# Mutating a nanobody against a bacterial transporter

The nanobody covered a surface of β-strands and adjoining loops on a transporter from Alphaproteobacteria, where hydrophobic side chains lay among polar and charged ones. Every structure and outcome described here was predicted, and none came from a binding measurement.

Target sequence, possibly a single domain: MGSNRWSVAVQPGFLFNITPKWSVDLGGDVTIYGHNRHGLGGVEVEKDASYTALGWVNYNASDKTMFSAGATASWGGAETVGSIKGADVESTTVRAAWSQMLNPTTQFLMEVGHDVDAQNTFKRDTTLTLRLAKFF

Starting nanobody: QVQLQESGGGLVQPGGSLRLSCAASGSDSSFNTMGWYRQVPGKERELVATIFSGGTTHFADSARGRFTISRGNAKNTVYLQMNNLKPEDTAVYYCWSLFRGPLGFSTWGQGTQVTVSS

Predicted starting complex, target first:
Amino acid sequence: MGSNRWSVAVQPGFLFNITPKWSVDLGGDVTIYGHNRHGLGGVEVEKDASYTALGWVNYNASDKTMFSAGATASWGGAETVGSIKGADVESTTVRAAWSQMLNPTTQFLMEVGHDVDAQNTFKRDTTLTLRLAKFF
Amino acid sequence: QVQLQESGGGLVQPGGSLRLSCAASGSDSSFNTMGWYRQVPGKERELVATIFSGGTTHFADSARGRFTISRGNAKNTVYLQMNNLKPEDTAVYYCWSLFRGPLGFSTWGQGTQVTVSS
């Protein structure tokens, strides 16, 4: 079941074009949640803010082809049901991507990501993502 | 952050010419794809022309052969030369910038009005 609450997110991003071949992308997300007054049994449910940070280093192989390596970290978002607080959600993912412009405004991206545990052990899933994005 | 400022719009008779300029400031935009969109009131914005950082260009069919796009020497300024203007070219013209990385960002300028009428 999805959340039955309003949320507001702030998603800053920054780009640093270092040279014609190299750039650095930084992005983030802070999501703030409203109280869910209609939770189980009428008990108030609260959720702590969620945070995400991500970064990419990008290599411009050509005007249309880019290769990137990066990482994403997320944390926060603990829920409190009545007076009982749940655990924070934490994850870290390393990523590599191939970006190909199909036309000036359409991007194909292939990304491989692998979840890691920065504290103790190498974790868990490897994902392959294919994305087609249209920029306006 | 990239900020875009257009100039060069105005009123012109059919068959005339205008040169639009867009200056980018803030983050180093000289390596971004840049271009122009236009919007006729009540219609969706449409792409007119783009230029990649390496100089590769693309034009909409309605602009091909009449318009040219170029970058300034420092690559943070883009120009749209519009020739043989027709009344259907009347629109607000927006400068546009795209970073094409995995966290792709696009940015719009505030627009400049181009009016082609007798």
């Amino acid at each position: 079941m999805g959340s039955n609450r309003w949320s507001v997110a702030v998603q800053p991003g920054f780009l640093f074009n270092i040279t014609p071949k190299w750039s650095v992308d930084l992005g983030g997300d802070v999501t703030i949640y409203g109280h869910n007054r209609h939770g189980l049994g009428g008990v108030e449910v609260e959720k702590d803010a969620s945070y995400t940070a991500l970064g990419w280093v990008n290599y411009n192989a050509s005007d249309k082809t880019m290769f990137s390596a990066g990482a994403t970290a997320s944390w926060g978002g603990a829920e409190t049901v009545g007076s009982i607080k749940g655990a924070d959600v934490e994850s870290t993912t390393v990523r590599a991507a191939w970006s190909q412009m199909l036309n000036p405004t359409t991007q194909f991206l292939m990304e491989v990501g692998h979840d890691v545990d920065a504290q103790n052990t190498f974790k868990r899933d490897t994902t392959l993502t294919l994305r087609l994005a249209k920029f306006f | 952050q990239v900020q875009l400022q257009e100039s060069g719009g105005g009123l012109v008779q059919p068959g005339g010419s205008l040169r639009l300029s867009c200056a980018a400031s803030g983050s180093d935009s000289s390596f971004n794809t840049m271009g122009w969109y236009r919007q006729v009131p009540g219609k969706e914005r449409e792409l007119v022309a783009t230029i990649f950082s390496g100089g590769t260009t693309h034009f909409a069919d309605s602009a091909r052969g009449r318009f040219t796009i170029s970058r300034g020497n420092a690559k943070n300024t883009v120009y749209l030369q519009m020739n043989n203007l027709k009344p259907e070219d009347t629109a607000v013209y927006y400068c546009w910038s795209l970073f094409r990385g995995p966290l792709g960002f696009s940015t719009w300028g505030q627009g400049t009005q181009v009016t082609v009428s007798s």

Numbering is sequential along each chain rather than following an antibody scheme. Each variant was made by mutating the running best nanobody.

## 1. Gly54 to His, Leu103 to Trp

Gly54 in CDR2 hydrogen-bonded through its backbone to target Asp63, while Leu103 in CDR3 rested against target Asp25, Leu54 and Trp56. With His and Trp in their places, the variant ranked far lower than the start and was dropped. No reliable binding pose emerged. Either larger side chain may have crowded the interface.

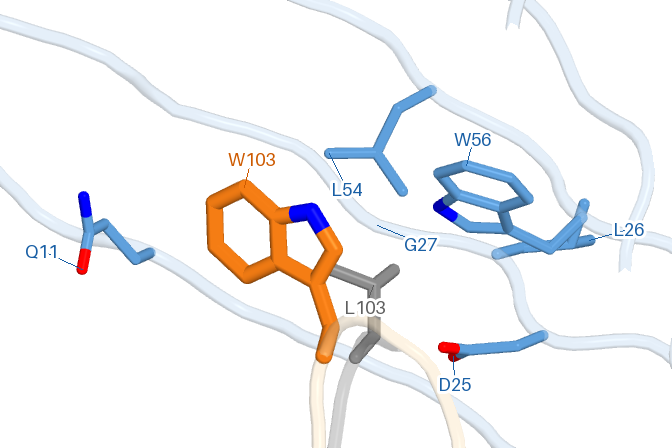
Leu103 to Trp, with the old side chain gray, the new one orange, and target residues including Asp25, Leu54 and Trp56 blue. Each close-up shows one of several predicted models, with close polar atoms joined by dashes; the text follows the consensus of the predictions, so the two can differ.

## 2. Leu103 to Arg

Leu103, lying against target Asp25, Leu54 and Trp56, was mutated alone to Arg. This variant was expected to be a stronger binder and became the running best.

Arg103 kept the Leu54 contact, formed a salt bridge with Asp25 and hydrogen-bonded to the backbone of target Leu26. Nearby, binder Arg100 gained a hydrogen bond to target Ser99, and binder Phe99 lost touch with Asp25. Arginine probably suited this mixed patch because its aliphatic stem can pack while its charged tip pairs with a carboxylate, which leucine cannot do.

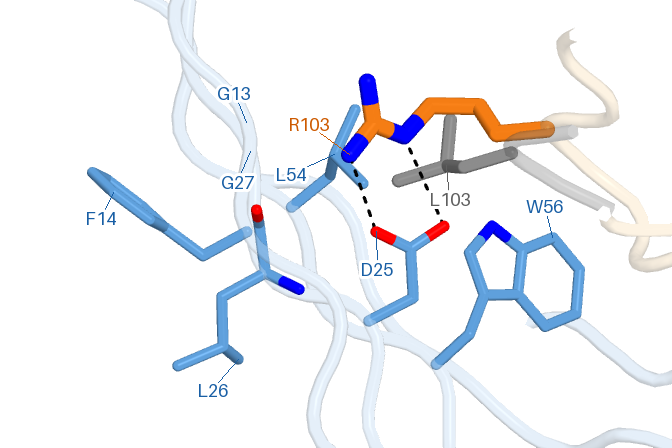
Leu103 to Arg beside target Asp25, Leu26, Leu54 and Trp56.

## 3. Leu98 to Met, Arg103 to Lys

In CDR3, Leu98 touched target Phe135, and Arg103 engaged target Asp25, Leu26 and Leu54. The double mutant ranked lower, so both residues stayed.

Met98 reached target Met101 as well as Phe135, but Lys103 retained only Leu54. The lost polar bonds suggest that positive charge alone could not replace arginine's reach and geometry, although Met98 may share the blame.

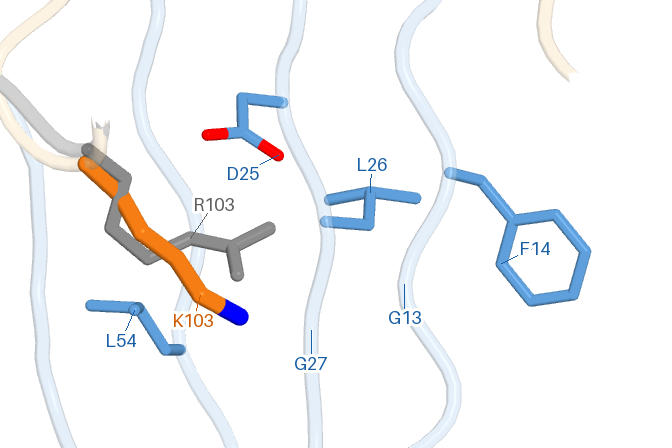
Arg103 to Lys near target Asp25, Leu26 and Leu54.

## 4. Ser53 to Arg, Gly55 to Asp

Both CDR2 residues only grazed target Asp63. Mutating them gave what was expected to be a weaker binder, which was set aside.

Arg53 hydrogen-bonded to target Asn17 and the backbone of Thr19 and Pro20, while binder Phe52 lost contact with target Lys64. Asp55 stayed at the fringe of Asp63, where charge repulsion or lost glycine flexibility may have outweighed the new bonds.

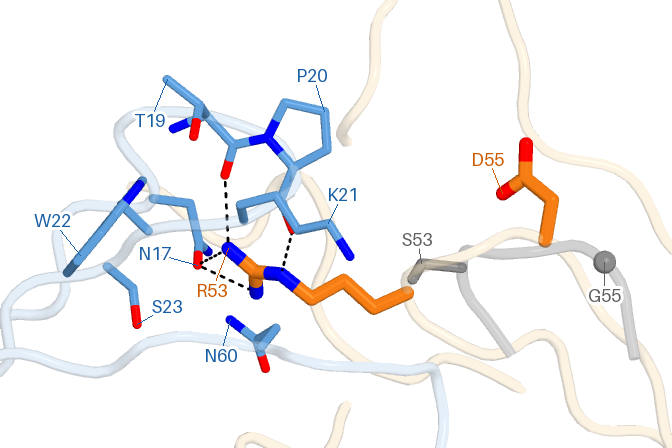
Ser53 to Arg and Gly55 to Asp, with target Asn17, Thr19, Pro20 and Asn60.

## 5. Trp96 to Asp, Arg103 to Trp

Trp96 in CDR3 lay against target Thr105 and Phe136 and hydrogen-bonded to the latter's backbone. Arg103 held the salt bridge to target Asp25. The variant ranked far lower and was discarded.

It could not be placed on the target with confidence. Losing aromatic packing and a charge pair together was a plausible cause, but their effects could not be separated.

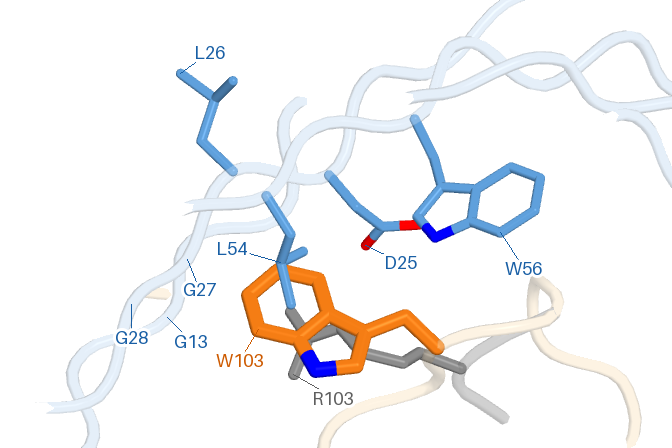
Arg103 to Trp among target Asp25, Leu54 and Trp56.

## 6. Pro102 to Gln

Pro102 in CDR3 nestled against target Trp56, Ser68 and Ala97, its backbone hydrogen-bonded to target Arg131. Glutamine ranked lower, and proline was kept.

Gln102 added a hydrogen bond to Ser68 but lost Ala97. Its neighbors Arg100 and Gly101 also lost backbone hydrogen bonds to target Ser99 and Gln107, respectively, suggesting that the proline ring had helped shape the loop.

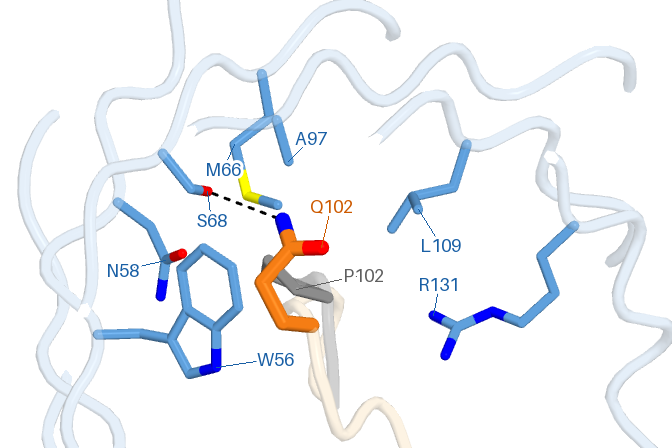
Pro102 to Gln with target Trp56, Ser68, Ala97 and Arg131.

## 7. Ser27 to Thr, Ser30 to Asp

These CDR1 serines made only glancing contact with target Leu15 and Asn17, respectively. The variant ranked about level with the running best and was not adopted. Thr27 touched target Phe16, and Asp30 found no lasting partner, as might be expected at the interface's rim.

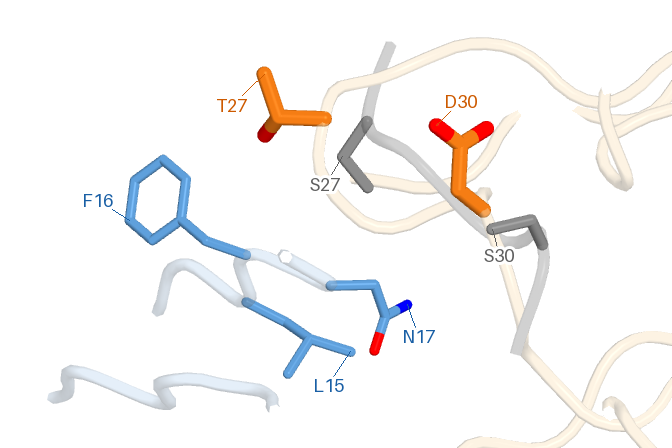
Ser27 to Thr and Ser30 to Asp beside target Leu15, Phe16 and Asn17.

## 8. Phe31 to Ser, Thr56 to Val

Phe31 in CDR1 covered target Asn17, Thr19 and Pro20, and Thr56 in CDR2 hydrogen-bonded to target Asp63. The ranking hardly moved, and the running best stood.

Ser31 still touched Pro20 and hydrogen-bonded to Asn17. Val56 leaned on Asp63 and bonded to it through its own backbone. These replacements may have offset the losses.

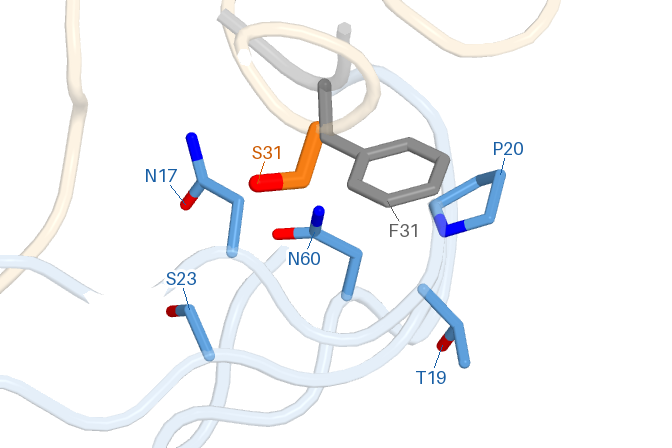
Phe31 to Ser near target Asn17, Thr19 and Pro20.

## 9. Pro102 to Ile, Ser106 to Leu

Pro102 contacted target Trp56, Ser68, Ala97 and Arg131, while Ser106, later in CDR3, hydrogen-bonded to the backbone of target Phe136. Expected to be a weaker binder, this variant was dropped.

Ile102 packed against target Trp56, Ser68 and Leu109, and Leu106 against target Phe135 and Phe136. However, both positions lost their hydrogen bonds, and binder Trp96 lost its hold on Phe136. Added hydrophobic bulk apparently did not compensate.

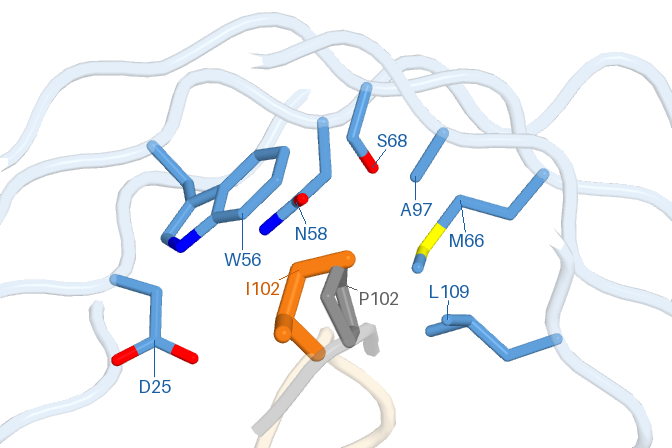
Pro102 to Ile with target Trp56, Ser68 and Leu109.

## 10. Gly104 to Tyr

Gly104 in CDR3 just brushed target Phe135. Tyrosine ranked about the same and was not carried forward.

Its ring lay against target Arg131 and Phe135, and binder Tyr37 gained contacts nearby, but binder Trp96 and Ser106 lost their hydrogen bonds to target Phe136. The gains and losses probably canceled.

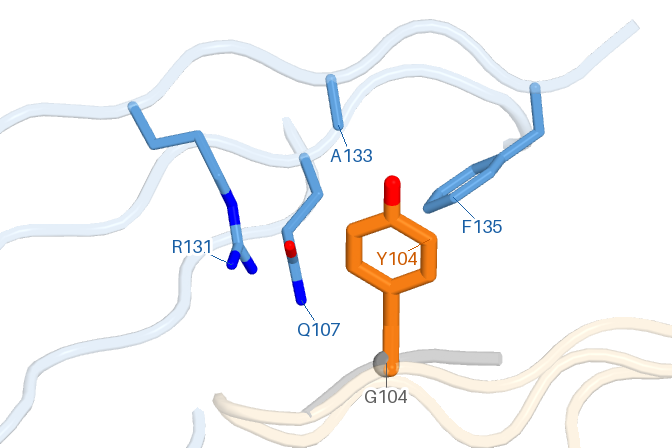
Gly104 to Tyr beside target Arg131 and Phe135.

## 11. Thr50 to Asn

Thr50 in CDR2 sat against target Pro104. The Asn variant ranked lower, so threonine remained. Asn50 touched the same proline, leaving the drop unexplained by contacts. Threonine's methyl group may simply have suited the nonpolar ring better.

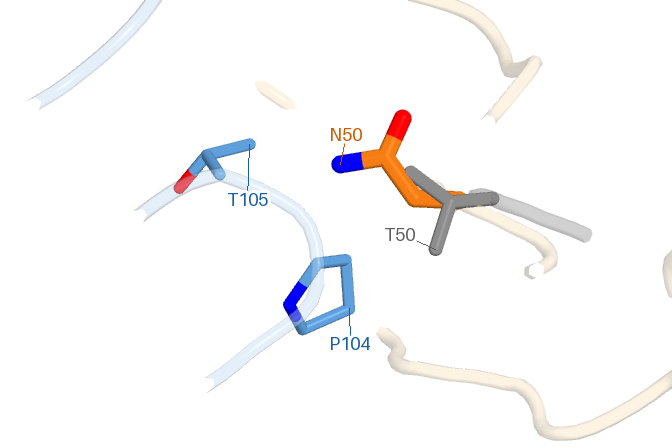
Thr50 to Asn next to target Pro104 and Thr105.

## 12. Thr56 to Ser

Thr56 hydrogen-bonded to target Asp63. Serine left predicted binding essentially unchanged and was not adopted. Ser56 kept that bond and added packing and a backbone hydrogen bond to the same aspartate, so the methyl group seemed dispensable here.

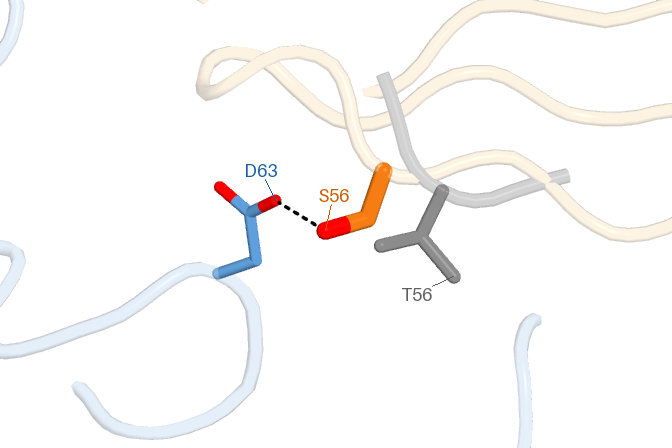
Thr56 to Ser beside target Asp63.

## 13. Ser30 to Glu, Asn32 to Gln

In CDR1, Ser30 skimmed target Asn17, and Asn32 scarcely reached target Leu15 and Asn17. The pair ranked on a par with the running best, which was retained. Glu30 made no persistent contact and Gln32 remained marginal, so the extra length apparently added little.

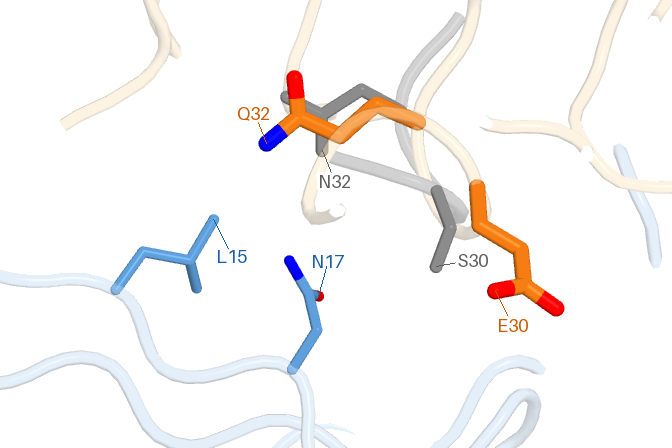
Ser30 to Glu and Asn32 to Gln near target Leu15 and Asn17.

## 14. Phe99 to His, Gly101 to Leu

In CDR3, Phe99 rested on target Leu15, and the Gly101 backbone hydrogen-bonded to target Gln107. This variant was expected to be a far weaker binder and was discarded.

With no trustworthy pose, the cause remained uncertain. Leucine may have disrupted a turn that needed glycine, though His99 could also have contributed.

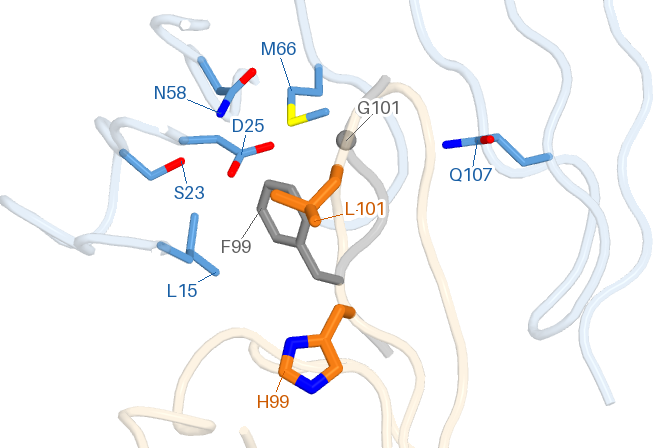
Phe99 to His and Gly101 to Leu, with target Leu15, Asp25, Met66 and Gln107.

## 15. Phe31 to Leu, Phe99 to Arg

Phe31 lay across target Asn17, Thr19 and Pro20, and Phe99 touched target Leu15. The variant ranked higher and became the running best.

Leu31 kept the Asn17 and Pro20 contacts. Arg99 still packed against Leu15, while hydrogen-bonding to target Asn17 and Ser23 and forming a salt bridge with target Asp25. Binder Arg103 gave up its own bridge to Asp25 and settled against target Trp56. The new polar network was a likely source of the gain, but neither mutation was tested alone.

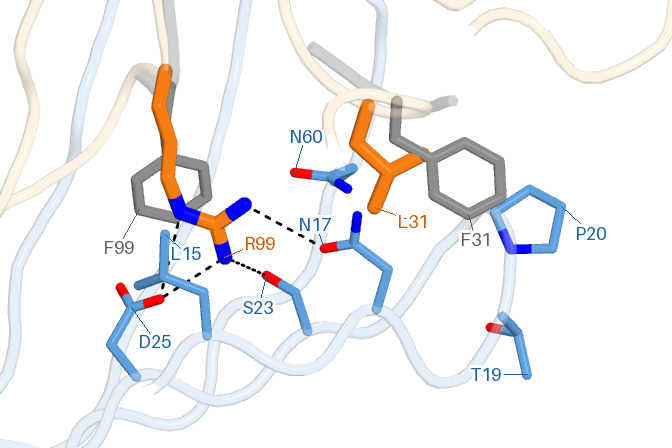
Phe31 to Leu and Phe99 to Arg, with target Leu15, Asn17, Pro20, Ser23 and Asp25.

## The final design and the target's preferences

The overall best carried Phe31 to Leu, Phe99 to Arg and Leu103 to Arg. It ranked far higher than the start, with a confidently predicted interface.

Final nanobody: QVQLQESGGGLVQPGGSLRLSCAASGSDSSLNTMGWYRQVPGKERELVATIFSGGTTHFADSARGRFTISRGNAKNTVYLQMNNLKPEDTAVYYCWSLRRGPRGFSTWGQGTQVTVSS

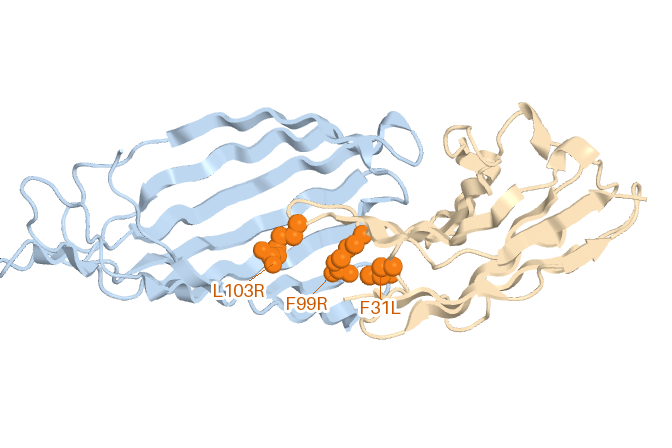
The final complex, with the target pale blue, the nanobody pale orange and its mutated side chains as orange spheres.

The predictions favored a CDR3 arginine within reach of target Asp25. Both improvements created that salt bridge, first from position 103 and then from 99, with the arginine also packing against a neighboring target leucine.

Elsewhere in CDR3, the favored designs kept Gly101 and Pro102 against the strands and Arg100 bonded to target Asn60 and the backbone of Ser62 and Asp63. Hydrophobic Trp96, Leu98 and framework Trp108 covered target Phe135 and Phe136, supported by a hydrogen bond from binder Ser106. In CDR2, Phe52 met target Met101, threonine beat asparagine at 50, and small, uncharged residues at 54 to 56 cradled target Asp63. Positions 27, 30, 31, 32, 56 and 104 tolerated the changes tried.

The predictions argued against replacing Pro102 or trading established hydrogen bonds for bulk. Trp or Lys at 103, Asp at 55 or 96, and large residues at 54 or 101 also looked worth avoiding, although each was seen only alongside another mutation.